# A nanobody against a Nitrososphaerota GIY-YIG domain-containing protein

The starting design was a 124-residue nanobody (VHH) that sat across the N-terminal loop and a helix of its target, a GIY-YIG domain-containing protein from Nitrososphaerota. All structures and outcomes here were computed from models of the interface, and none was measured.

Target sequence: MELLDDKMRVWLESAKFVKPNPGVYVLYNRSKHPIYIGETSNLEETFTKYVDTDFEDNECMKKTQYYQRVFEDNPKELQLQLIEQFRNETNELPSCNSEIKVETR

Starting nanobody: QVQLVESVGGLVQPGDSLRLSCAASGPFSHILSMAWFRQVPGKEREFVSHISYRGSTNYADSVEGRFTISRDSAKRTVYLQMNTLAPEDTAAYYCAAVLLKPSSPRRPSSWASWGQGTLVTVSS

Predicted starting complex, target first:
Amino acid sequence: MELLDDKMRVWLESAKFVKPNPGVYVLYNRSKHPIYIGETSNLEETFTKYVDTDFEDNECMKKTQYYQRVFEDNPKELQLQLIEQFRNETNELPSCNSEIKVETR
Amino acid sequence: QVQLVESVGGLVQPGDSLRLSCAASGPFSHILSMAWFRQVPGKEREFVSHISYRGSTNYADSVEGRFTISRDSAKRTVYLQMNTLAPEDTAAYYCAAVLLKPSSPRRPSSWASWGQGTLVTVSS
């Protein structure tokens, strides 16, 4: 189930090379199910941090195998609308959007 | 909230052409995938055509070669050019939209926003 009209990319191959544009991204597990819809003012900065810190030790997001992204100057508002669109279609949030603030030490 | 407004349909003769339009407004209306569905009373909504955010097009077998979907990005308007109309094309036509990509473009449940519908009648 792909949420963006963008090429599905392999995380390990290209995540560090994403352009430093504002945008929205979707992370996918091995089964290509969306697990997180995110936004950022700088995709390169955010993805480099995720690569360098292994998603800040977030066990949910560590399941990432694929991603998509689109550039968008108003990424927060687009993220919120995509989350609502996903929830209306599936009756759920992506698993990591509901669990993002729950971290183990 | 994306809002969709369809043009007025019409009553036409077999073999005639008709063009429908659907204007999208609201936030992010420039990154929509858009579609046309149709419904005959007593039947389920039927996929007609879709144009993706990036401009790729897809058609139901029953309309391919006769109908053309297109988009005017400057106006955020999608069009359905319907040529060689037959009585079997008589239906209420609905415009639909979703941000970026529908999960299953041929299924109505994959489309988040809908127009009010417009009646096209091809006389027999």

Numbering is sequential along each chain, not by an antibody scheme. Binder Phe28 and Ile31 in CDR1 rested on the target helix around Leu78, while CDR2 residues 52 to 54 gathered around target Asp5. CDR3 spanned both regions, reaching from target Glu2 across nonpolar Leu4, Val70 and Leu82 to Gln85 and Glu89. Each mutant was built on the best binder so far, the incumbent, and compared with it.

## Mutant 1: p.Tyr53Leu, p.Leu99Lys, p.Leu100Ile, p.Ser110Asp

Where these four replacements were made, predicted affinity fell steeply, and no reliable pose emerged. Binder Leu99 had touched target Leu78 and Leu82, unlikely partners for lysine, while Ser110 had hydrogen-bonded to target Glu89, which aspartate could repel. The four effects could not be separated.

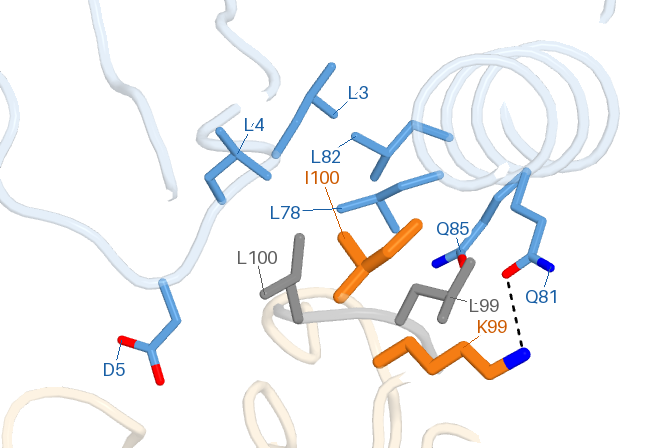
The p.Leu100Ile and p.Leu99Lys replacements (old side chains gray, new orange) with target Leu4, Leu78 and Leu82 (blue). Only one of the repeated predictions is pictured each time, with dashes for its possible hydrogen bonds; the text follows the consensus of the predictions, so the two can differ.

## Mutant 2: p.Phe28Ile, p.Ser52Ala, p.Leu100Tyr, p.Ser110Glu

Modelled binding, given these replacements, dropped sharply, leaving the pose uncertain. Alanine removed the hydroxyl with which binder Ser52 had bonded to target Asp5, and Glu110 risked repelling target Glu89. Tyrosine may also have crowded the space Leu100 had occupied among target Leu4, Val70 and Leu82.

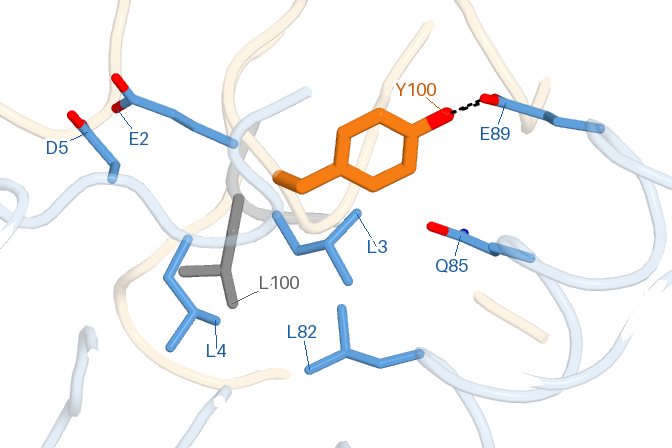
The p.Leu100Tyr replacement with target Leu4, Asp5 and Leu82.

## Mutant 3: p.Lys101Leu

Engineered into the incumbent, p.Lys101Leu loosened predicted binding. Binder Lys101 had lain along target Glu2, Leu4 and Asp5, forming a salt bridge with Glu2. The mutant could not be placed with confidence, but losing that charge pair plausibly mattered in this background.

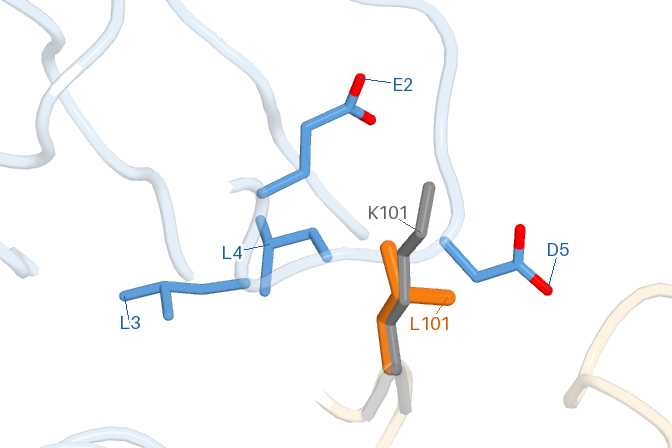
The p.Lys101Leu replacement with target Glu2, Leu4 and Asp5.

## Mutant 4: p.Arg54Tyr, p.Ser109Arg

With p.Arg54Tyr and p.Ser109Arg, computed affinity slipped and the pose was unresolved. Binder Arg54 had hydrogen-bonded to target Asp5 and formed a salt bridge with Asp6, which neutral tyrosine could not reproduce. Ser109 had only grazed target Glu89, making position 54 the likelier, though unproven, cause.

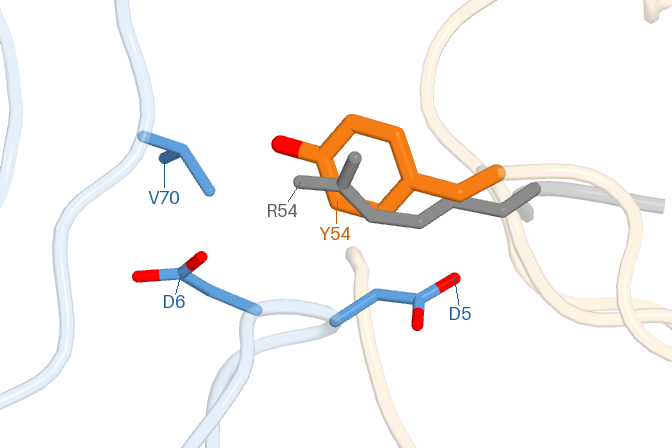
The p.Arg54Tyr replacement with target Asp5, Asp6 and Val70.

## Mutant 5: p.Ile31Tyr, p.Arg54Tyr, p.Lys101Thr, p.Ser109Asp

Predicted binding, given this set, dropped heavily, with no dependable pose. The binder lost the positive charges that had paired with target Glu2 and Asp6, and gained an acid near target Glu89. That shift probably suited the acidic surface poorly, and Tyr31 added bulk where isoleucine had met target Leu78.

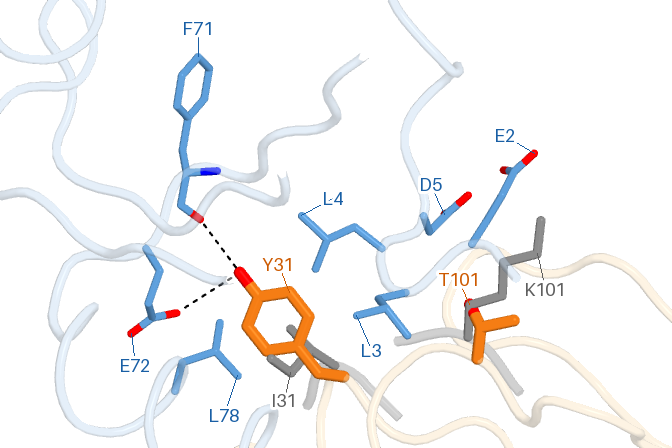
The p.Lys101Thr and p.Ile31Tyr replacements with target Glu2, Asp5 and Leu78.

## Mutant 6: p.Phe28Leu, p.Leu100His, p.Lys101Leu, p.Ser103Gly

Introduced together, these replacements tightened predicted binding, and all four were carried forward in the new incumbent. Binder Leu28 kept phenylalanine's contacts with target Glu77, Leu78 and Gln81 but no longer reached Glu72. His100 stayed against target Leu4 and Val70, left Leu82, and hydrogen-bonded to the Asp5 backbone, something a leucine side chain cannot do.

Leu101 followed the target's N-terminal loop without the salt bridge. Gly103 gave up target Met1, and the backbones of both Gly103 and Ser104 bonded to target Glu89, perhaps because glycine let CDR3 bend differently. Leu99 lost touch with target Leu82. Since p.Lys101Leu had hurt alone, its effect apparently depended on its companions or was outweighed by them.

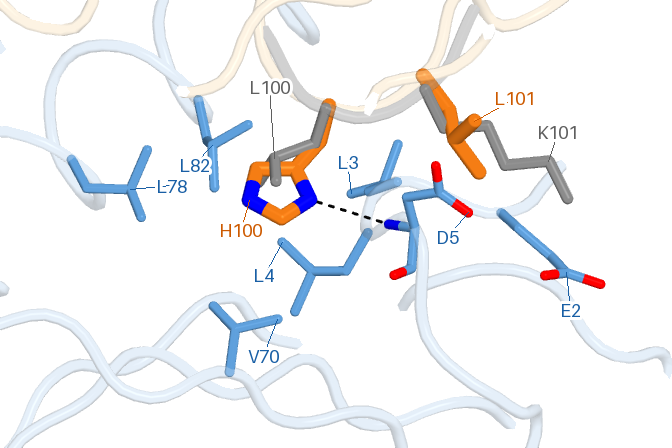
The p.Lys101Leu and p.Leu100His replacements with target Glu2, Leu4, Asp5 and Val70.

## Mutant 7: p.Arg54Ser, p.Leu99Ile

Where p.Arg54Ser and p.Leu99Ile were made, expected affinity plunged, and the binder's placement became unclear. Serine was probably too short to cover target Asp5 as arginine had. Isoleucine branches next to the backbone, which might have disturbed Leu99's former fit against target Gln81 and Gln85.

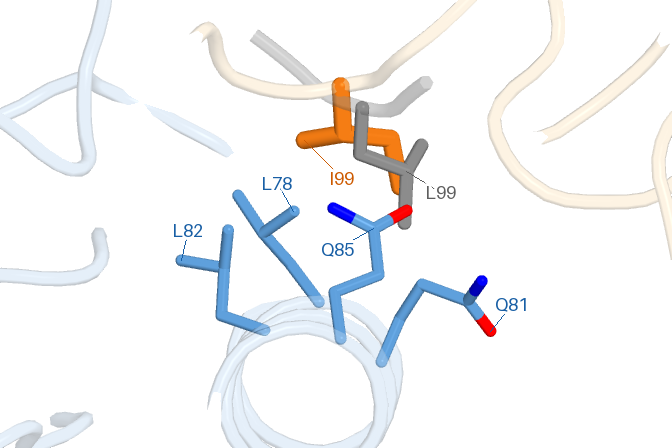
The p.Leu99Ile replacement with target Gln81, Leu82 and Gln85.

## Mutant 8: p.Ser104Ala

Computed binding, given p.Ser104Ala alone, dropped sharply, and no trustworthy pose remained. Binder Ser104 had bonded to target Glu89 through its backbone, which alanine retains, so the contacts did not explain the loss. The hydroxyl may have helped shape the loop.

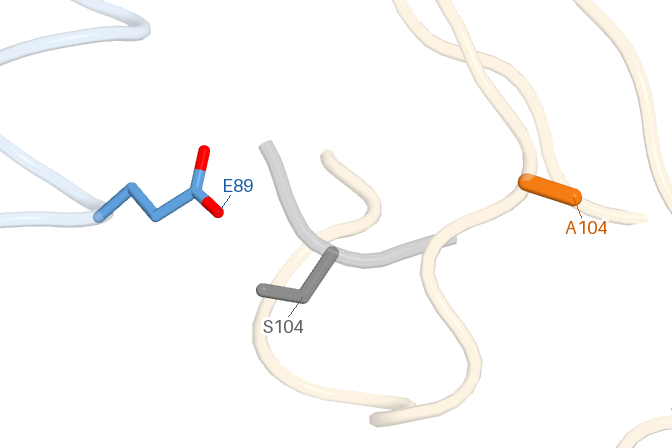
The p.Ser104Ala replacement, laid onto the incumbent's pose, with target Glu89.

## Mutant 9: p.Leu99Val

Engineered into the incumbent, p.Leu99Val greatly loosened modelled binding. Binder Leu99 had rested against target Gln81 and Gln85, its backbone bonding to the latter. The shorter valine may have supported this arrangement poorly here, though the pose was too uncertain to tell.

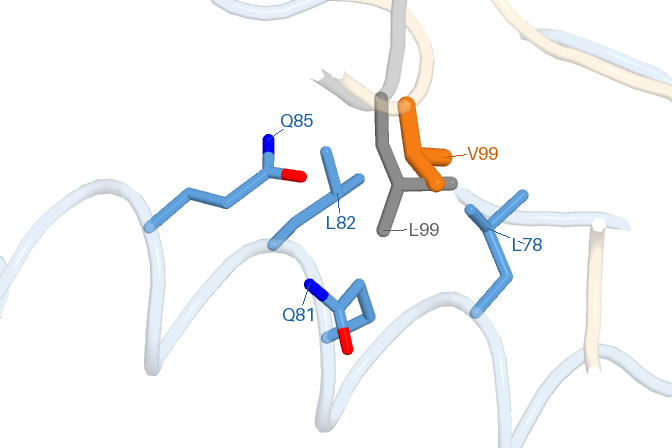
The p.Leu99Val replacement with target Leu78, Gln81 and Gln85.

## Mutant 10: p.Arg54His

With p.Arg54His, predicted affinity fell far below the incumbent's, without a settled pose. Binder Arg54 had lain against target Asp5 and hydrogen-bonded to its backbone. Histidine, shorter and mostly neutral, probably lacked the reach and charge to match this acidic loop.

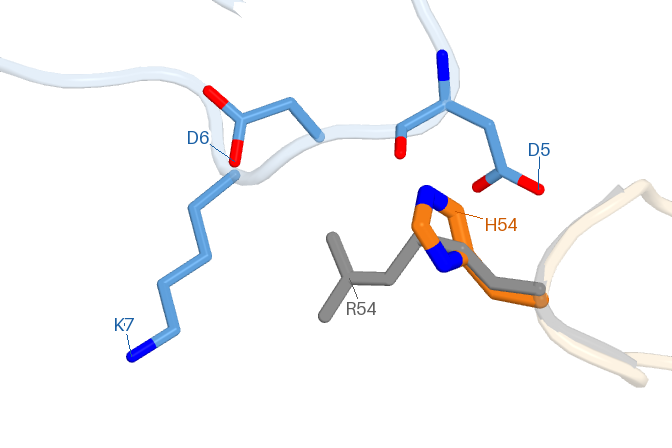
The p.Arg54His replacement, laid onto the incumbent's pose, with target Asp5, Asp6 and Lys7.

## Mutant 11: p.Pro27Leu, p.Arg54Trp, p.His100Trp, p.Leu101Ser

Modelled binding, given these replacements, dropped steeply, and the new contacts could not be established. Binder Arg54, His100 and Leu101 had all engaged target Asp5, so two bulky tryptophans and a small serine plausibly disrupted that cluster. Pro27 had merely brushed target Glu77.

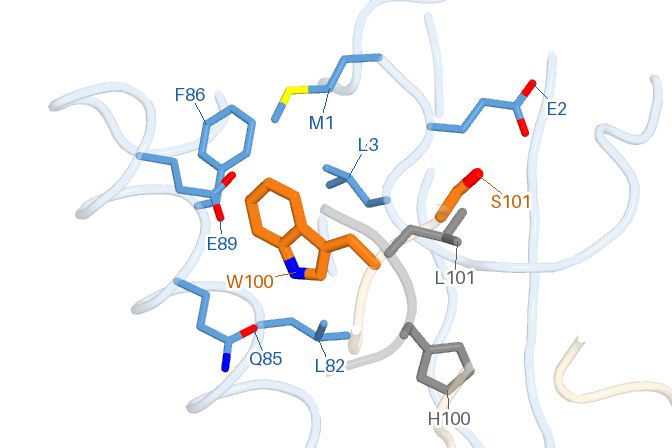
The p.His100Trp and p.Leu101Ser replacements with target Glu2, Leu82 and Gln85.

## Mutant 12: p.Leu101Lys, p.Gly103Ser

Built into the incumbent, p.Leu101Lys and p.Gly103Ser loosened predicted binding. Binder Lys101 regained its salt bridge with target Glu2 but lost leucine's contact with Asp5. Ser103 again touched target Met1 and bonded to Glu89, while the backbone bonds from positions 103 and 104 to Glu89 disappeared. The restored contacts apparently did not repay those losses.

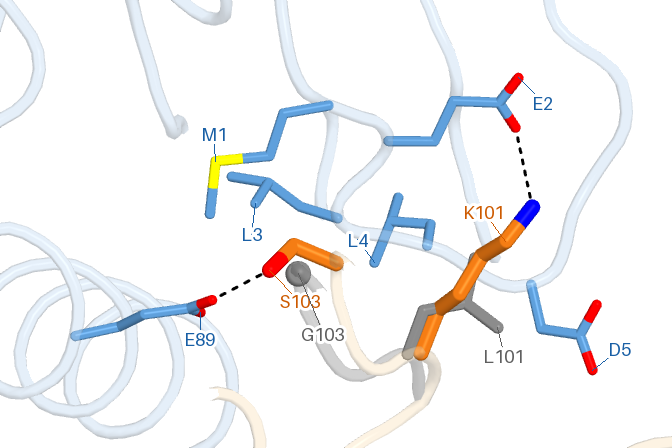
The p.Leu101Lys and p.Gly103Ser replacements with target Met1, Glu2 and Glu89.

## Mutant 13: p.Ile31Leu, p.Tyr53Glu, p.Leu99Thr, p.His100Met

Where these replacements were made, computed affinity fell sharply. Binder Glu53 brought a like charge close to target Asp5, and Thr99 kept its backbone bond but stopped packing against the target helix. Met100 reached target Leu82 but lost Val70 and the bond to the Asp5 backbone. Any of these could have contributed, whereas Leu31 preserved contact with target Leu78.

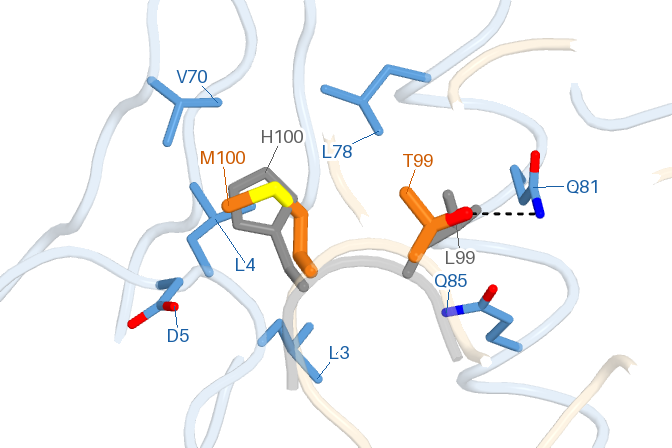
The p.His100Met and p.Leu99Thr replacements with target Leu4, Asp5, Gln81 and Gln85.

## Mutant 14: p.Leu28Lys, p.His100Tyr

Expected binding, given p.Leu28Lys and p.His100Tyr, dropped heavily, with no convincing pose. Lysine put a charge where binder Leu28 had covered target Leu78 and its neighbors. Tyrosine, longer than histidine, may have been unable to reproduce the bond to the target Asp5 backbone.

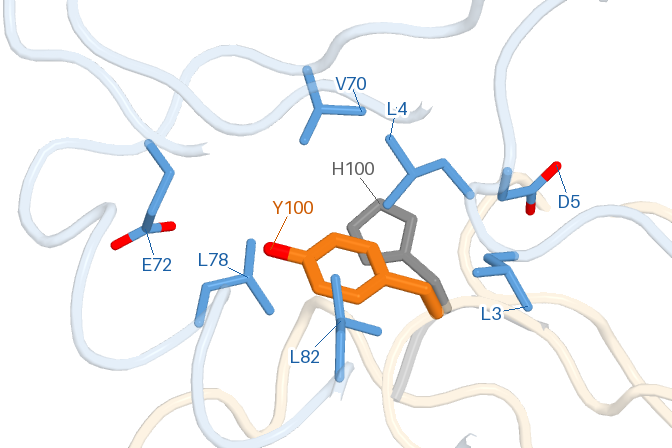
The p.His100Tyr replacement, laid onto the incumbent's pose, with target Leu4, Asp5 and Val70.

## Mutant 15: p.Ile31Leu

Engineered into the incumbent, p.Ile31Leu tightened predicted binding and was carried forward. Both isomers contacted target Leu78, while elsewhere binder Leu101 gained contact with target Leu3. Moving the side-chain branch outward may have let the binder settle more snugly. In mutant 13, the accompanying replacements had evidently masked any such benefit.

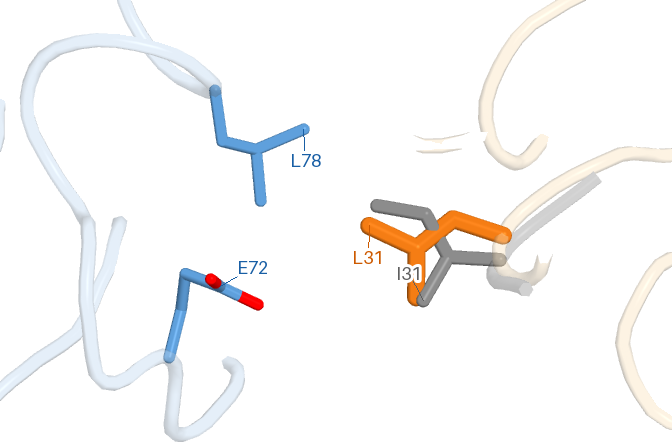
The p.Ile31Leu replacement with target Glu72 and Leu78.

## Mutant 16: p.Leu28Phe, p.His100Tyr

With p.Leu28Phe and p.His100Tyr, modelled affinity plunged despite broader packing. Binder Phe28 regained target Glu72, Tyr100 extended to target Leu78 and Leu82, and Leu99 also reached Leu82. However, positions 52, 53 and 100 lost their hydrogen bonds to target Asp5, and Arg54's salt bridge moved from target Asp6 to Asp5. The extra bulk seemingly came at the polar network's expense.

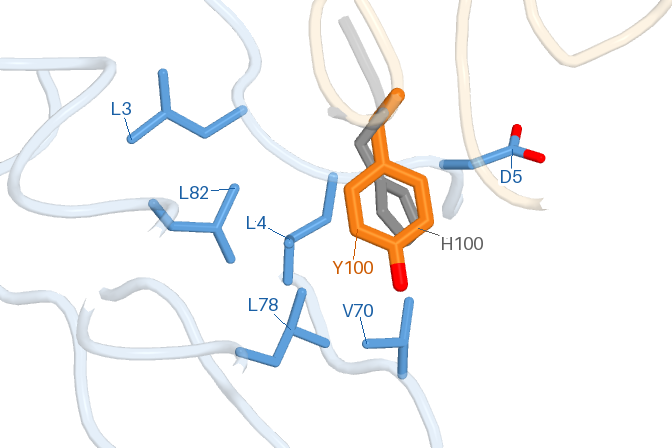
The p.His100Tyr replacement with target Asp5, Val70, Leu78 and Leu82.

## Mutant 17: p.Pro27Phe, p.Leu99Trp

Predicted binding, given p.Pro27Phe and p.Leu99Trp, dropped steeply. Binder Trp99 kept leucine's contacts with target Leu78, Gln81 and Gln85, and Phe27 settled against target Glu77, while Leu28 lost Gln81. These modest changes did not account for so large a decline.

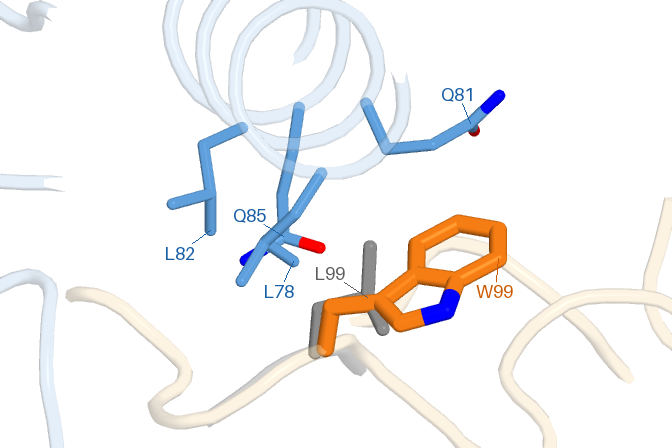
The p.Leu99Trp replacement with target Leu78, Gln81 and Gln85.

## Mutant 18: p.Leu31Met, p.Ser52Pro, p.Leu101Ala, p.Ser109Phe

Introduced together, these replacements greatly loosened computed binding and left the pose in doubt. Proline could not supply binder Ser52's hydrogen bond to target Asp5, and alanine was probably too small to replace Leu101 along target Glu2 through Asp5. The roles of Met31 and Phe109 remained unclear.

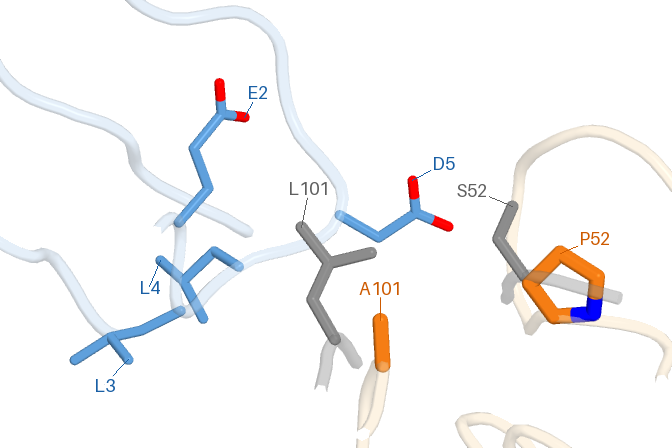
The p.Leu101Ala and p.Ser52Pro replacements with target Glu2, Leu3, Leu4 and Asp5.

## Mutant 19: p.Leu99Val, p.Ala112Val

Where p.Leu99Val and p.Ala112Val were made, predicted affinity climbed, and both were kept. Binder Val99 lost target Leu78 but retained Gln81 and the backbone bond to Gln85. Val112 leaned on target Gln85, where alanine had made no lasting contact, while Gly103 lost its bond to target Glu89.

The larger residue at 112 may have compensated for the smaller one at 99, which had fared badly in mutant 9. Leu31 had also arrived since then, however, so the reversal could not be credited to Val112 alone.

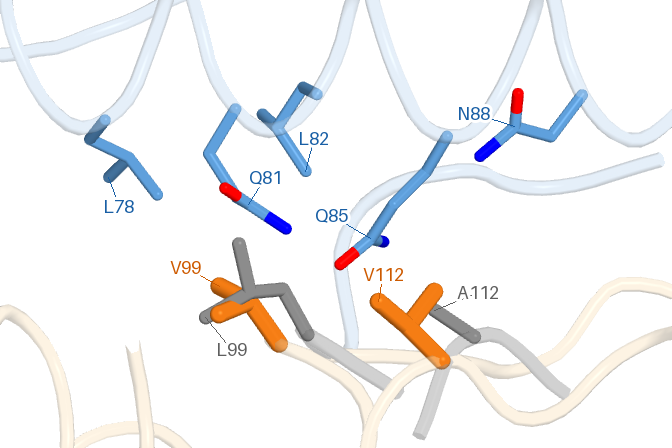
The p.Leu99Val and p.Ala112Val replacements with target Leu78, Gln81 and Gln85.

## The resulting design

Mutant 19 was the best overall, with predicted binding far better than the starting design's and a confidently modelled interface. It carried p.Phe28Leu, p.Ile31Leu, p.Leu99Val, p.Leu100His, p.Lys101Leu, p.Ser103Gly and p.Ala112Val.

Final nanobody: QVQLVESVGGLVQPGDSLRLSCAASGPLSHLLSMAWFRQVPGKEREFVSHISYRGSTNYADSVEGRFTISRDSAKRTVYLQMNTLAPEDTAAYYCAAVVHLPGSPRRPSSWVSWGQGTLVTVSS

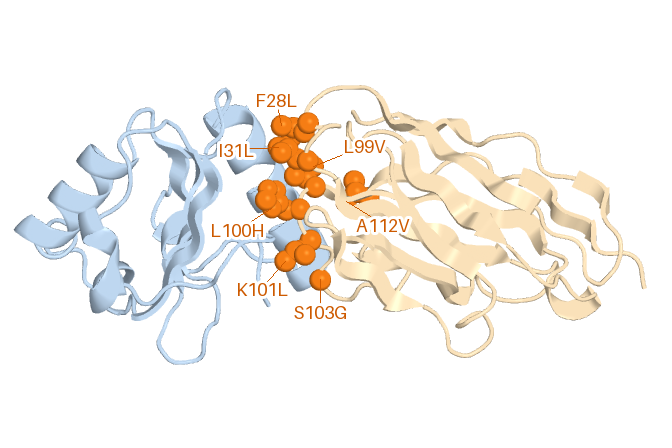
The final complex, with the target pale blue, the binder pale orange and side chains that differ from the start as orange spheres.

## What the target wants from a binder

At the target's N-terminal loop, the predictions favored hydrogen bonds around Asp5, supplied by binder Ser52, the backbones of Tyr53 and Arg54, and the compact polar ring of His100. Arg54 also paired with target Asp6, and every mutant that replaced it fared worse. Nonpolar Leu101 suited this loop in the company of Leu28, His100 and Gly103, but not alone.

Along the target helix, the predictions favored moderate aliphatic side chains: leucines at binder positions 28 and 31 over target Leu78, and the valine pair at 99 and 112 against target Gln81 and Gln85. Target Glu89 was met by a hydroxyl from binder Ser110 and a positive charge from Arg107, and serine was strongly preferred to alanine at binder position 104.

The predictions argued against acidic residues facing target Asp5 or Glu89, tyrosine or tryptophan at binder position 100, and small residues at 101, although all of these were tried only in combinations. Added packing was best avoided where it cost the hydrogen bonds around target Asp5.